The surface this binder covers is a mixed one: greasy strand residues, a helix rich in tyrosine and methionine, and loops that carry both acidic and basic side chains. It belongs to a PorT family protein from Dysgonomonas, and the binder is a nanobody, a single antibody domain that reaches its target mainly through three loops, CDR1, CDR2 and CDR3. Every structure and every outcome described here is computed; nothing has been measured. Residues are numbered sequentially along each chain.

The target: MMKYRLWLCTIMYLCCTMVFFAQEKEPHWALQLKAGAGLSNVYVGSDENTTSDMKVGYQFGIYAEYVLPSDLFFQTGLIFESKGAKYKAENRNAEIIDYYMMDMSNGWIVGNQSVSVNAIYLQVPVYAGYKFDLNDNLSINIAAGPYLAYGVGGKATMDEVDAKENVVKTKKDVFGKDDWKRLDAGLTALLGAEYKKVSVNLGYDFGMVNIDRVYEVYNRNLFLNIGYRIF

The starting nanobody: QVQLVETGGGSVQAGDSLTLSCAASERSLGYFSVGWYRQVPGKEREPVAALNRDDGSTNYADSVEGRFTISRDNAKNTMYLRMSSLKPEDTAVYYCAALVNRPTLPPKVYWGQGTQVTVSS

Predicted complex (target, then binder):
């Protein structure tokens, strides 16, 4: 009889201490809205002598975050994000310009051409990271993880010069039948700071999937966003 | 990269017909705008015919309009130039070309080696 009372007290004491420790470090969810801007470019494979310039892009999205007692956290969300690049014809060989002109339908386009590619993605990240509390209101964090994205729209804008030297602005779909593939995937790294409910995040998307049908082309996107934690 | 090889050149009489072929390897021609050019010794290379990737439209130099026809067979990865009613003025080295004409990358041109066409009176 006394044996069972000692075992019951011991079990109850262990259960109470386990519950007490669990209550001090409980996991929780957070929901954030984020909006920002970026500098996007593409990497073209080494067997093509091609240069491109950064394009300004925008992003906004909803993020769900799960924070563990250990300050490890996971983050996922749904992001609308513009990516792409710019191209200029200014440093091309005369031969390339001449043949580009001759290939353009309805009039043999002539002269310098600039192209701005704006690709719109719906992106789903899965990040893991660590939070470092500096004080009661301020933390910094580092995170990384894969992303998956699907091209949902966007236009390439071209400044073309026709045979009469008129500048003509032309728009074509980025994800047209024989142009960029819609699927993109890669890795993201982030560095962030949060003050109360407001966050600032610097991140880099490193695309690992070839998005082109002829060349090897990969997305590269540097971004800065501001977030607001709803709860 | 795409590699282009012309065949079908040769010598013919004025008024005859001749068909040039350009076979592509490594990549599908369906991703390119394609064309034929010609060069007479001592002159600059000039356009003859073009086939636009996007809408399939064709363009011809004024000197060959109505006589020449450009076409493409994607199953054989080959483009063609059918030349009819040939004239001595059509004597030249004929080159096929494939152009990346896409809004998402800078344009690049790939050339064949050329094939001689000679038209005798």
């Amino acid at each position: 009889m006394m044996k069972y009372r000692l075992w019951l007290c011991t079990i109850m004491y262990l259960c109470c201490t386990m519950v007490f420790f669990a209550q001090e470090k409980e996991p929780h969810w957070a929901l954030q809205l984020k909006a920002g801007a970026g500098l996007s470019n593409v990497y073209v494979g080494s067997d093509e002598n091609t240069t491109s310039d950064m394009k300004v892009g925008y992003q906004f999205g909803i993020y769900a975050e799960y924070v563990l007692p250990s300050d490890l956290f996971f983050q996922t969300g749904l992001i609308f994000e513009s990516k792409g690049a710019k191209y200029k014809a200014e440093n091309r060989n005369a031969e390339i310009i001449d043949y580009y002109m001759m290939d353009m339908s309805n009039g043999w386009i002539v002269g310098n051409q600039s192209v701005s590619v704006n690709a719109i993605y719906l992106q789903v990240p899965v990040y893991a990271g660590y939070k470092f509390d500096l004080n009661d209101n301020l933390s910094i964090n580092i995170a990384a993880g894969p992303y998956l994205a699907y091209g949902v729209g966007g236009k390439a804008t071209m400044d073309e010069v026709d045979a009469k030297e008129n500048v003509v602005k032309t728009k074509k779909d980025v994800f047209g039948k024989d142009d960029w593939k819609r699927l993109d995937a890669g890795l993201t790294a982030l560095l962030g700071a949060e003050y109360k409910k407001v966050s600032v995040n610097l991140g880099y998307d490193f695309g690992m999937v070839n998005i082109d049908r002829v060349y090897e082309v990969y997305n590269r996107n540097l971004f800065l966003n501001i977030g607001y934690r709803i709860f | 990269q795409v590699q282009l090889v012309e065949t079908g050149g040769g010598s013919v009489q004025a008024g005859d017909s001749l068909t040039l072929s350009c076979a592509a390897s490594e990549r599908s021609l369906g991703y390119f705008s394609v064309g034929w050019y010609r060069q007479v010794p001592g002159k600059e290379r000039e356009p003859v015919a073009a086939l636009n990737r996007d809408d399939g439209s064709t363009n011809y130099a004024d000197s060959v309009e109505g006589r020449f026809t450009i076409s493409r067979d994607n199953a054989k990865n080959t483009m063609y130039l059918r030349m009819s009613s040939l004239k001595p003025e059509d004597t030249a080295v004929y080159y096929c070309a494939a152009l990346v004409n896409r809004p998402t990358l800078p344009p690049k041109v790939y050339w064949g080696q050329g094939t001689q066409v000679t038209v005798s009176s």

For this starting nanobody, the modelling doesn't settle on a believable way of sitting on the target. It is our first working design, and each mutant is compared with the working design of its moment.

We begin in CDR1 with p.Gly30Arg. Predicted affinity rises. There is no trustworthy earlier pose to compare, but in the new model the binder's Arg30 forms a salt bridge with the target's Asp178. Glycine has no side chain to offer; arginine brings a positive charge, which plausibly suits an acidic partner. This mutant becomes the working design.

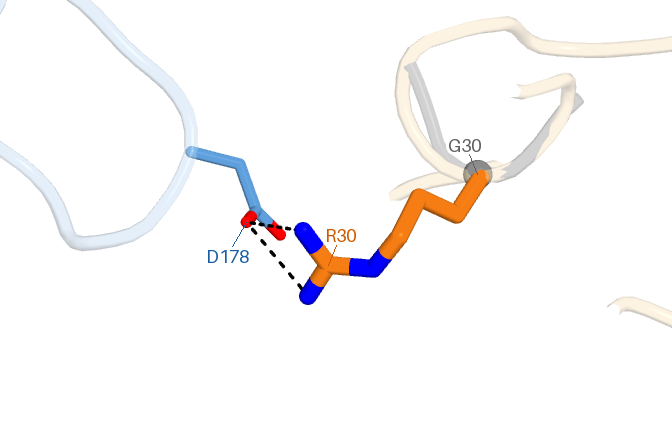
The p.Gly30Arg mutation, with the old side chain in gray, the new one in orange and the target's Asp178 in blue. These views use one predicted model apiece and draw its polar contacts as dashes; some don't hold up in repeat predictions, and the text doesn't count them.

Now CDR3, with p.Lys108Asn. Predicted binding is unchanged. Lys108 lies against the target's Glu48, while the shorter Asn108 has no lasting contact. Elsewhere, the binder's Thr104 picks up packing on Val117. The Lys108 contact probably contributes little. The working design stays as it is.

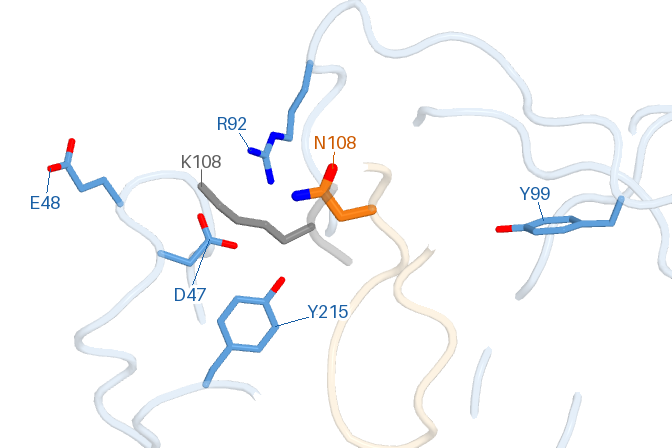
The p.Lys108Asn mutation, drawn with the target's Asp47, Glu48 and Tyr215.

Close by in the same loop comes p.Tyr110Phe. By the score it is level with the working design. Tyr110 hydrogen-bonds to the target's Tyr215; phenylalanine lacks the hydroxyl, and only a faint touch on Tyr215 remains. Ala50, in CDR2, also loses its packing on the target's Met102. The prediction seems to put little weight on that hydrogen bond here. We keep the working design.

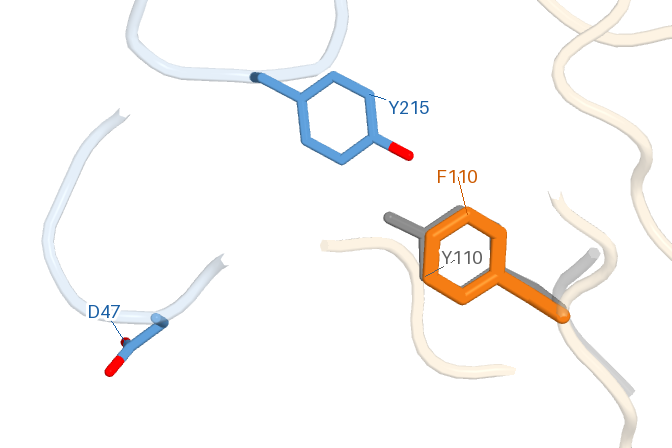
The p.Tyr110Phe mutation, drawn with the target's Asp47 and Tyr215.

The following mutant carries two CDR3 mutations, p.Pro107Asp and p.Tyr110Ala. Predicted affinity neither rises nor falls. Pro107 only grazes the target's Tyr99 and Tyr100, whereas Asp107 hydrogen-bonds to Tyr100. Ala110 gives up the bond to Tyr215. The pose shifts, and the binder's Arg27 and Phe32 lose their packing on Val214. Gains and losses may offset each other, though the pair can't be separated. The working design stands.

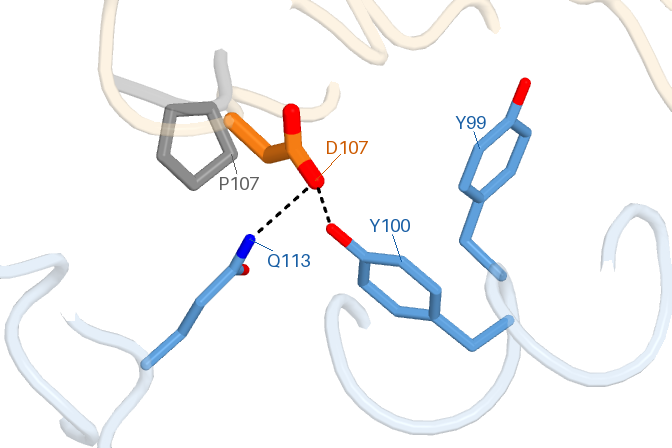
The p.Pro107Asp mutation, drawn with the target's Tyr99, Tyr100 and Gln113.

Next, a pair in the middle of CDR3: p.Thr104Leu with p.Leu105Phe. Predicted binding is improved. Thr104 packs on the target's Val174 and Trp180 and hydrogen-bonds to Trp180. Leu104 instead lies among Val42, Ala85, Lys86, Val117 and Trp180, and its backbone hydrogen-bonds to Thr50. At 105, leucine packs on Tyr215, while phenylalanine also reaches Val44, Thr50 and Val217. Larger nonpolar side chains probably suit this greasy patch, but the two mutations arrive together and share the credit. This is the new working design.

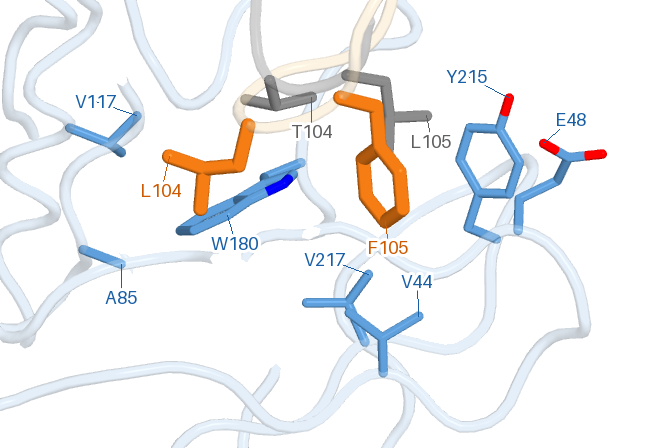
The p.Thr104Leu and p.Leu105Phe mutations, with the old binder laid onto the new pose, near the target's Val44, Ala85, Val117, Trp180 and Tyr215.

One position earlier sits p.Pro103Met. By the score it is superior to the working design. Pro103 packs on the target's Trp108 and Trp180; Met103 keeps Trp180 and adds Val117 and Lys172. The pose shifts too, bringing the binder's Tyr37 onto Tyr100 and Pro47 onto Met104. Methionine's longer, flexible, nonpolar chain is a likely advantage here. We carry this mutant forward.

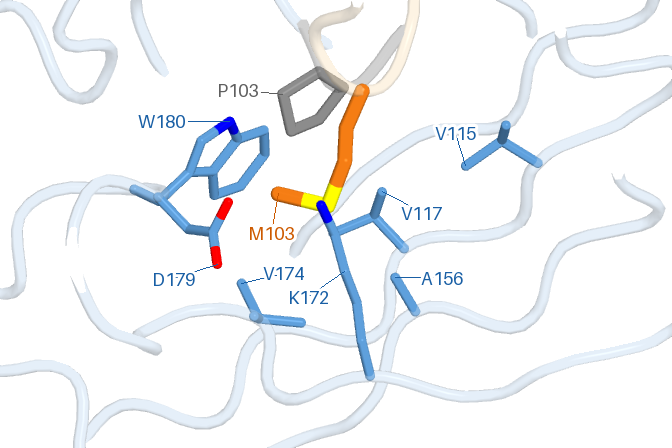
The p.Pro103Met mutation, drawn with the target's Val117, Lys172, Val174 and Trp180.

The next mutant joins p.Leu104Thr to p.Pro107Ala. Predicted affinity falls sharply. Leu104 gives up Val42, Ala85, Lys86, Tyr87 and its backbone bond to Thr50; Thr104 packs on Val117, Val174 and Trp180. Pro107 packs on Ile96 and Gly111, while Ala107 merely brushes Asn112. Threonine is smaller and more polar than leucine, which may explain part of the loss, but the pair doesn't show how much belongs to each. The working design is retained.

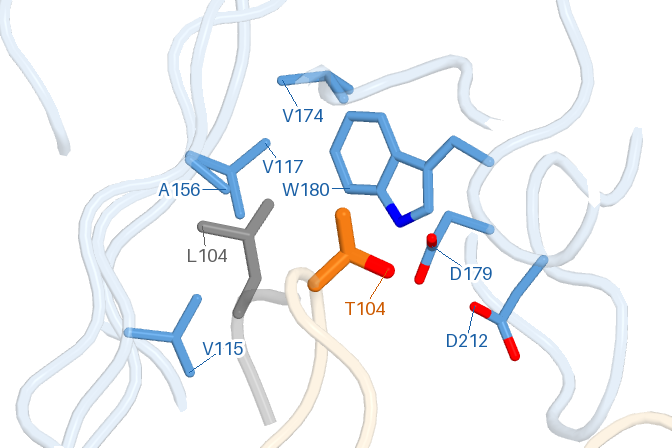
The p.Leu104Thr mutation, with the old binder laid onto the new pose, near the target's Val117, Val174, Trp180 and Asp212.

A single mutation at the same place follows: p.Leu104Ile. It is expected to reduce affinity. Ile104 still packs on the target's Val42 and Val117, but the contacts with Ala85, Lys86, Tyr87 and Trp180 go, along with the backbone bond to Thr50. Isoleucine is as greasy as leucine, so the difference probably lies in its branched shape. The working design remains.

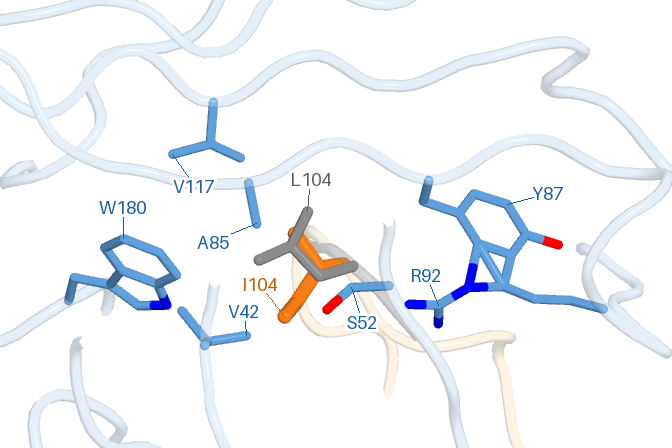
The p.Leu104Ile mutation, drawn with the target's Val42, Ala85, Tyr87, Val117 and Trp180.

At the start of CDR3 we have p.Ala97Gly. Predicted affinity holds steady. Neither alanine nor glycine makes a lasting contact with the target, which fits the flat result. Nothing is carried forward.

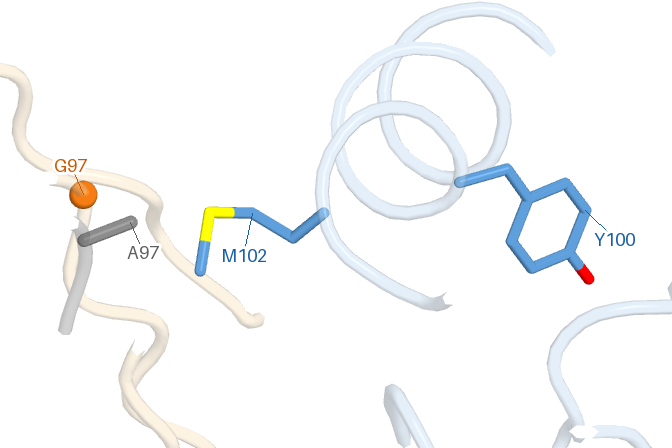
The p.Ala97Gly mutation, drawn with the target's Tyr100 and Met102.

Further along the loop is p.Val100Leu. By the score the two designs are equivalent. Valine and leucine both pack on the target's Val214 and Tyr215, so one nonpolar side chain stands in for another. The pose does shift: the binder's Asn59 loses its bond to the backbone of Met104, and Arg53 gains one to the backbone of Asp178. The working design doesn't change.

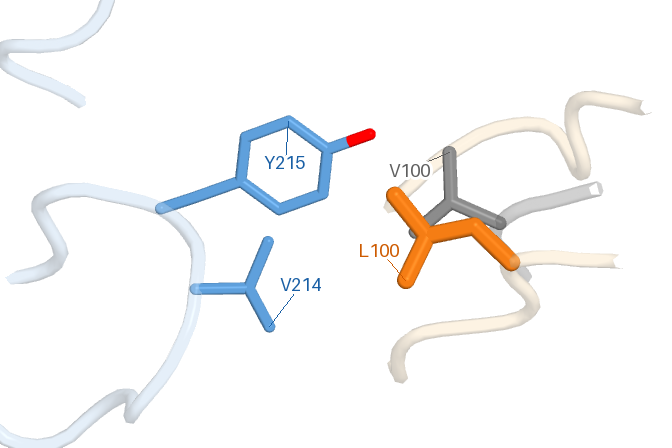
The p.Val100Leu mutation, drawn with the target's Val214 and Tyr215.

Three mutations come together now: p.Arg27Ser in CDR1, with p.Val100Ser and p.Asn101Val in CDR3. The trio is expected to enhance affinity. Arg27 packs on the target's Val214 and Tyr215, and Ser27 hardly reaches Val214. Ser100 trades its predecessor's packing for a hydrogen bond to Tyr215. Asn101 hydrogen-bonds to Asn112, a bond Val101 can't make. Meanwhile the binder's Gln1 pairs backbone to backbone with Val214, and Phe32 packs there as well. The contacts don't say which mutation matters. This mutant is the new working design.

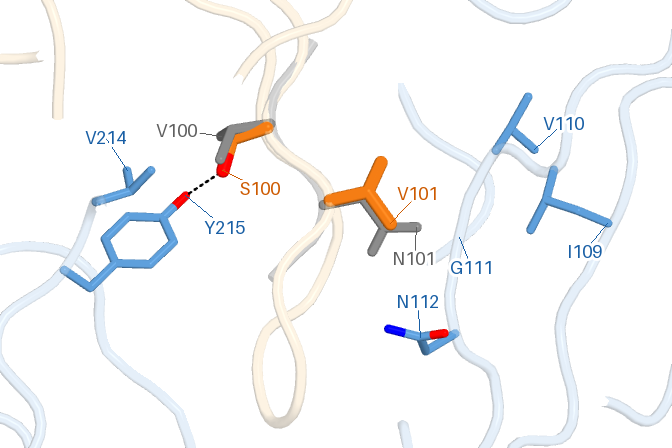
The p.Val100Ser and p.Asn101Val mutations, drawn with the target's Val110, Asn112, Val214 and Tyr215.

On this background we meet p.Leu104Thr and p.Pro107Ala again. Predicted affinity is much lower. Thr104 hydrogen-bonds to the target's Trp180 and packs on Val217, but leaves the greasy group around Val42, Ala85 and Val117. Ala107 has only loose touches where Pro107 packs on Gly111. Gln1 also loses its pairing with Val214. One polar bond probably doesn't repay the lost nonpolar packing, although the two mutations are still inseparable. The working design is kept.

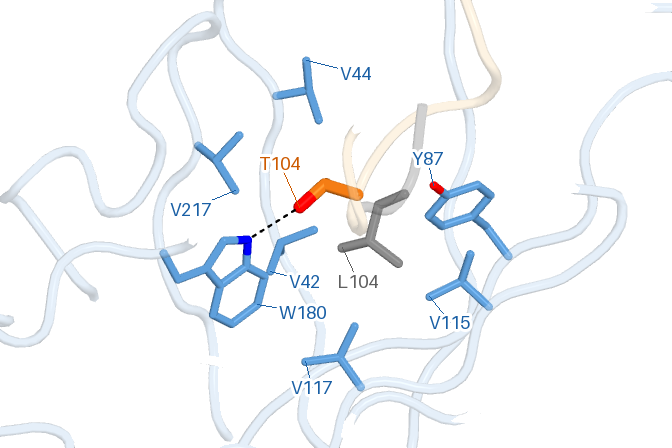
The p.Leu104Thr mutation, drawn with the target's Val42, Tyr87, Val117, Trp180 and Val217.

Another trio is p.Asn59Tyr in CDR2, with p.Leu99Thr and p.Leu104His in CDR3. Predicted binding is strongly reduced. Tyr59 packs on the target's Ser105 and Asn106, where Asn59 has only light touches. Thr99 swaps Met101 for Tyr99. His104 turns to Asp212 and abandons leucine's greasy neighbors, while the binder's Arg102 loses its own salt bridge with Asp212. New salt bridges from Arg53 and Asp54 evidently don't compensate in the prediction. Polar histidine looks a poor substitute for leucine, but the blame can't be assigned. The working design is untouched.

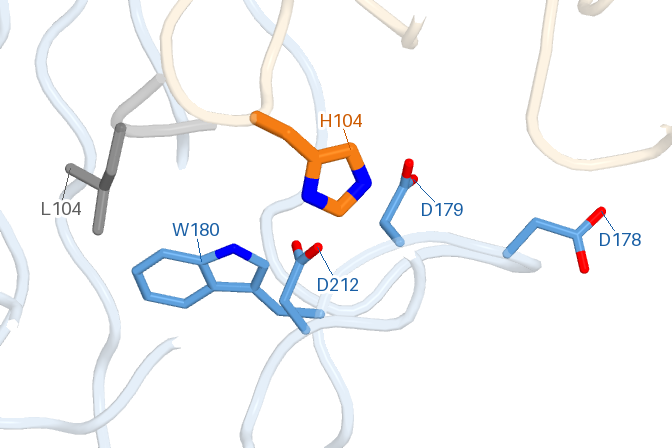
The p.Leu104His mutation, with the old binder laid onto the new pose, near the target's Asp178, Asp179, Trp180 and Asp212.

Back in mid-loop, the mutant is p.Leu104Ser with p.Phe105Tyr. It is inferior by the score. Ser104 hydrogen-bonds to the target's Trp180 and Asp212 and packs on Val217, losing leucine's other contacts. Tyr105 holds Val44 and Tyr215 but drops Thr50 and Val217. Both changes add polarity in a largely nonpolar place, a plausible reason for the decline. We stay with the working design.

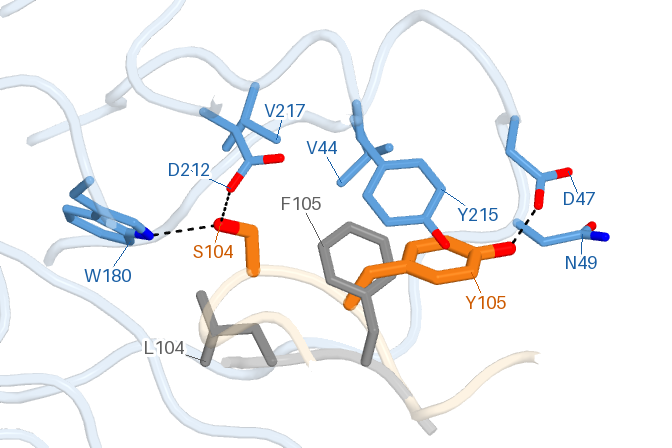
The p.Leu104Ser and p.Phe105Tyr mutations, drawn with the target's Val44, Trp180, Asp212, Tyr215 and Val217.

Then p.Leu99Tyr is paired with p.Val101Ala. Predicted affinity drops by a large margin. Yet Tyr99 still packs on the target's Met101 and even gains a hydrogen bond to the backbone of Val110. Ala101 loses valine's light touches on Val110 and Asn112, and Gln1 its pairing with Val214. These contacts don't account for so large a fall. The working design carries on.

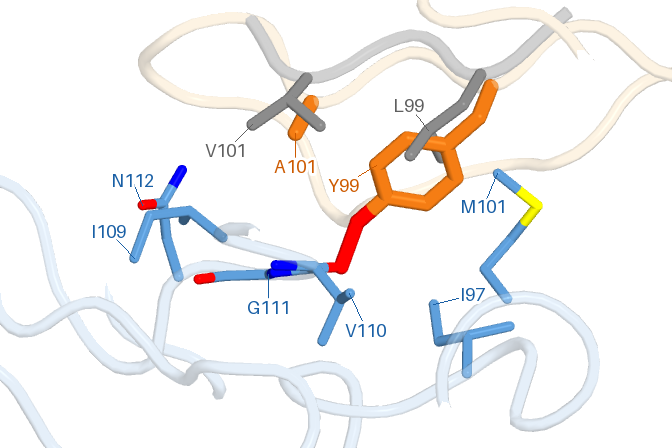
The p.Leu99Tyr and p.Val101Ala mutations, drawn with the target's Met101, Val110 and Asn112.

Finally, p.Phe105Gly comes with p.Pro107Ala. Predicted binding is far weaker. Phe105 packs on the target's Val44, Thr50, Tyr215 and Val217; Gly105 just grazes Tyr87. Ala107 loses the packing on Gly111, and the shifted pose costs Arg102 its salt bridge with Asp212. Removing a large aromatic side chain probably hurts, though Ala107 may contribute. The working design survives.

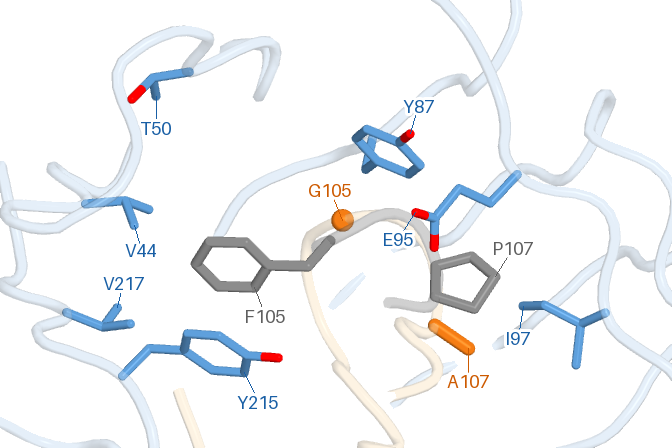
The p.Phe105Gly and p.Pro107Ala mutations, drawn with the target's Val44, Thr50, Tyr87, Tyr215 and Val217.

The overall best is therefore the mutant that brought in Ser27, Ser100 and Val101, on top of Arg30, Met103, Leu104 and Phe105. Its predicted affinity is far higher than the starting nanobody's, and its modelled pose is a confident one.

The final nanobody: QVQLVETGGGSVQAGDSLTLSCAASESSLRYFSVGWYRQVPGKEREPVAALNRDDGSTNYADSVEGRFTISRDNAKNTMYLRMSSLKPEDTAVYYCAALSVRMLFPPKVYWGQGTQVTVSS

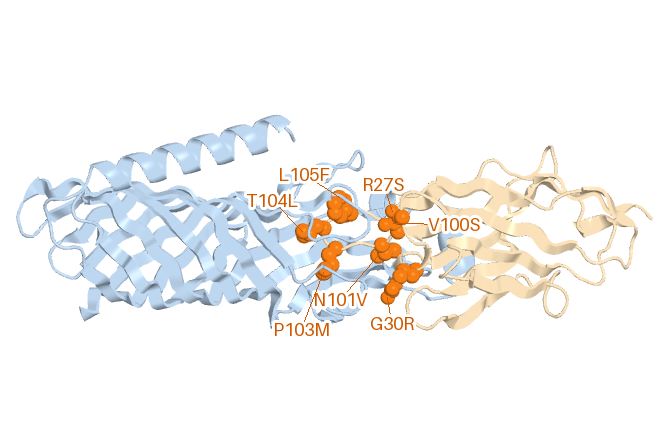
The whole final complex, with the target in pale blue, the binder in pale orange and the side chains that differ from the start as orange spheres.

So what does this target want from a binder? The predictions favor a nonpolar center to CDR3. Position 104 wants leucine: isoleucine alone is worse, and threonine, serine and histidine all do worse in combinations. Position 105 appears to want a large aromatic, with phenylalanine the best seen, though it was never tested alone. Methionine at 103 beats proline. Around that center, charge helps: Arg30 meets Asp178, and Arg102, never mutated here, meets Asp212 and is worth keeping.

Other positions are more forgiving. Valine and leucine are equivalent at 100, and serine there belongs to a winning trio without proven credit. Positions 97, 108 and 110 tolerate the single changes tried, the last two only in an early design. Leu99 and Pro107 are safer left alone, since later mutants that change them fare far worse, always in company. Above all, the predictions advise against putting small or polar side chains at 104 and 105 in exchange for a new hydrogen bond.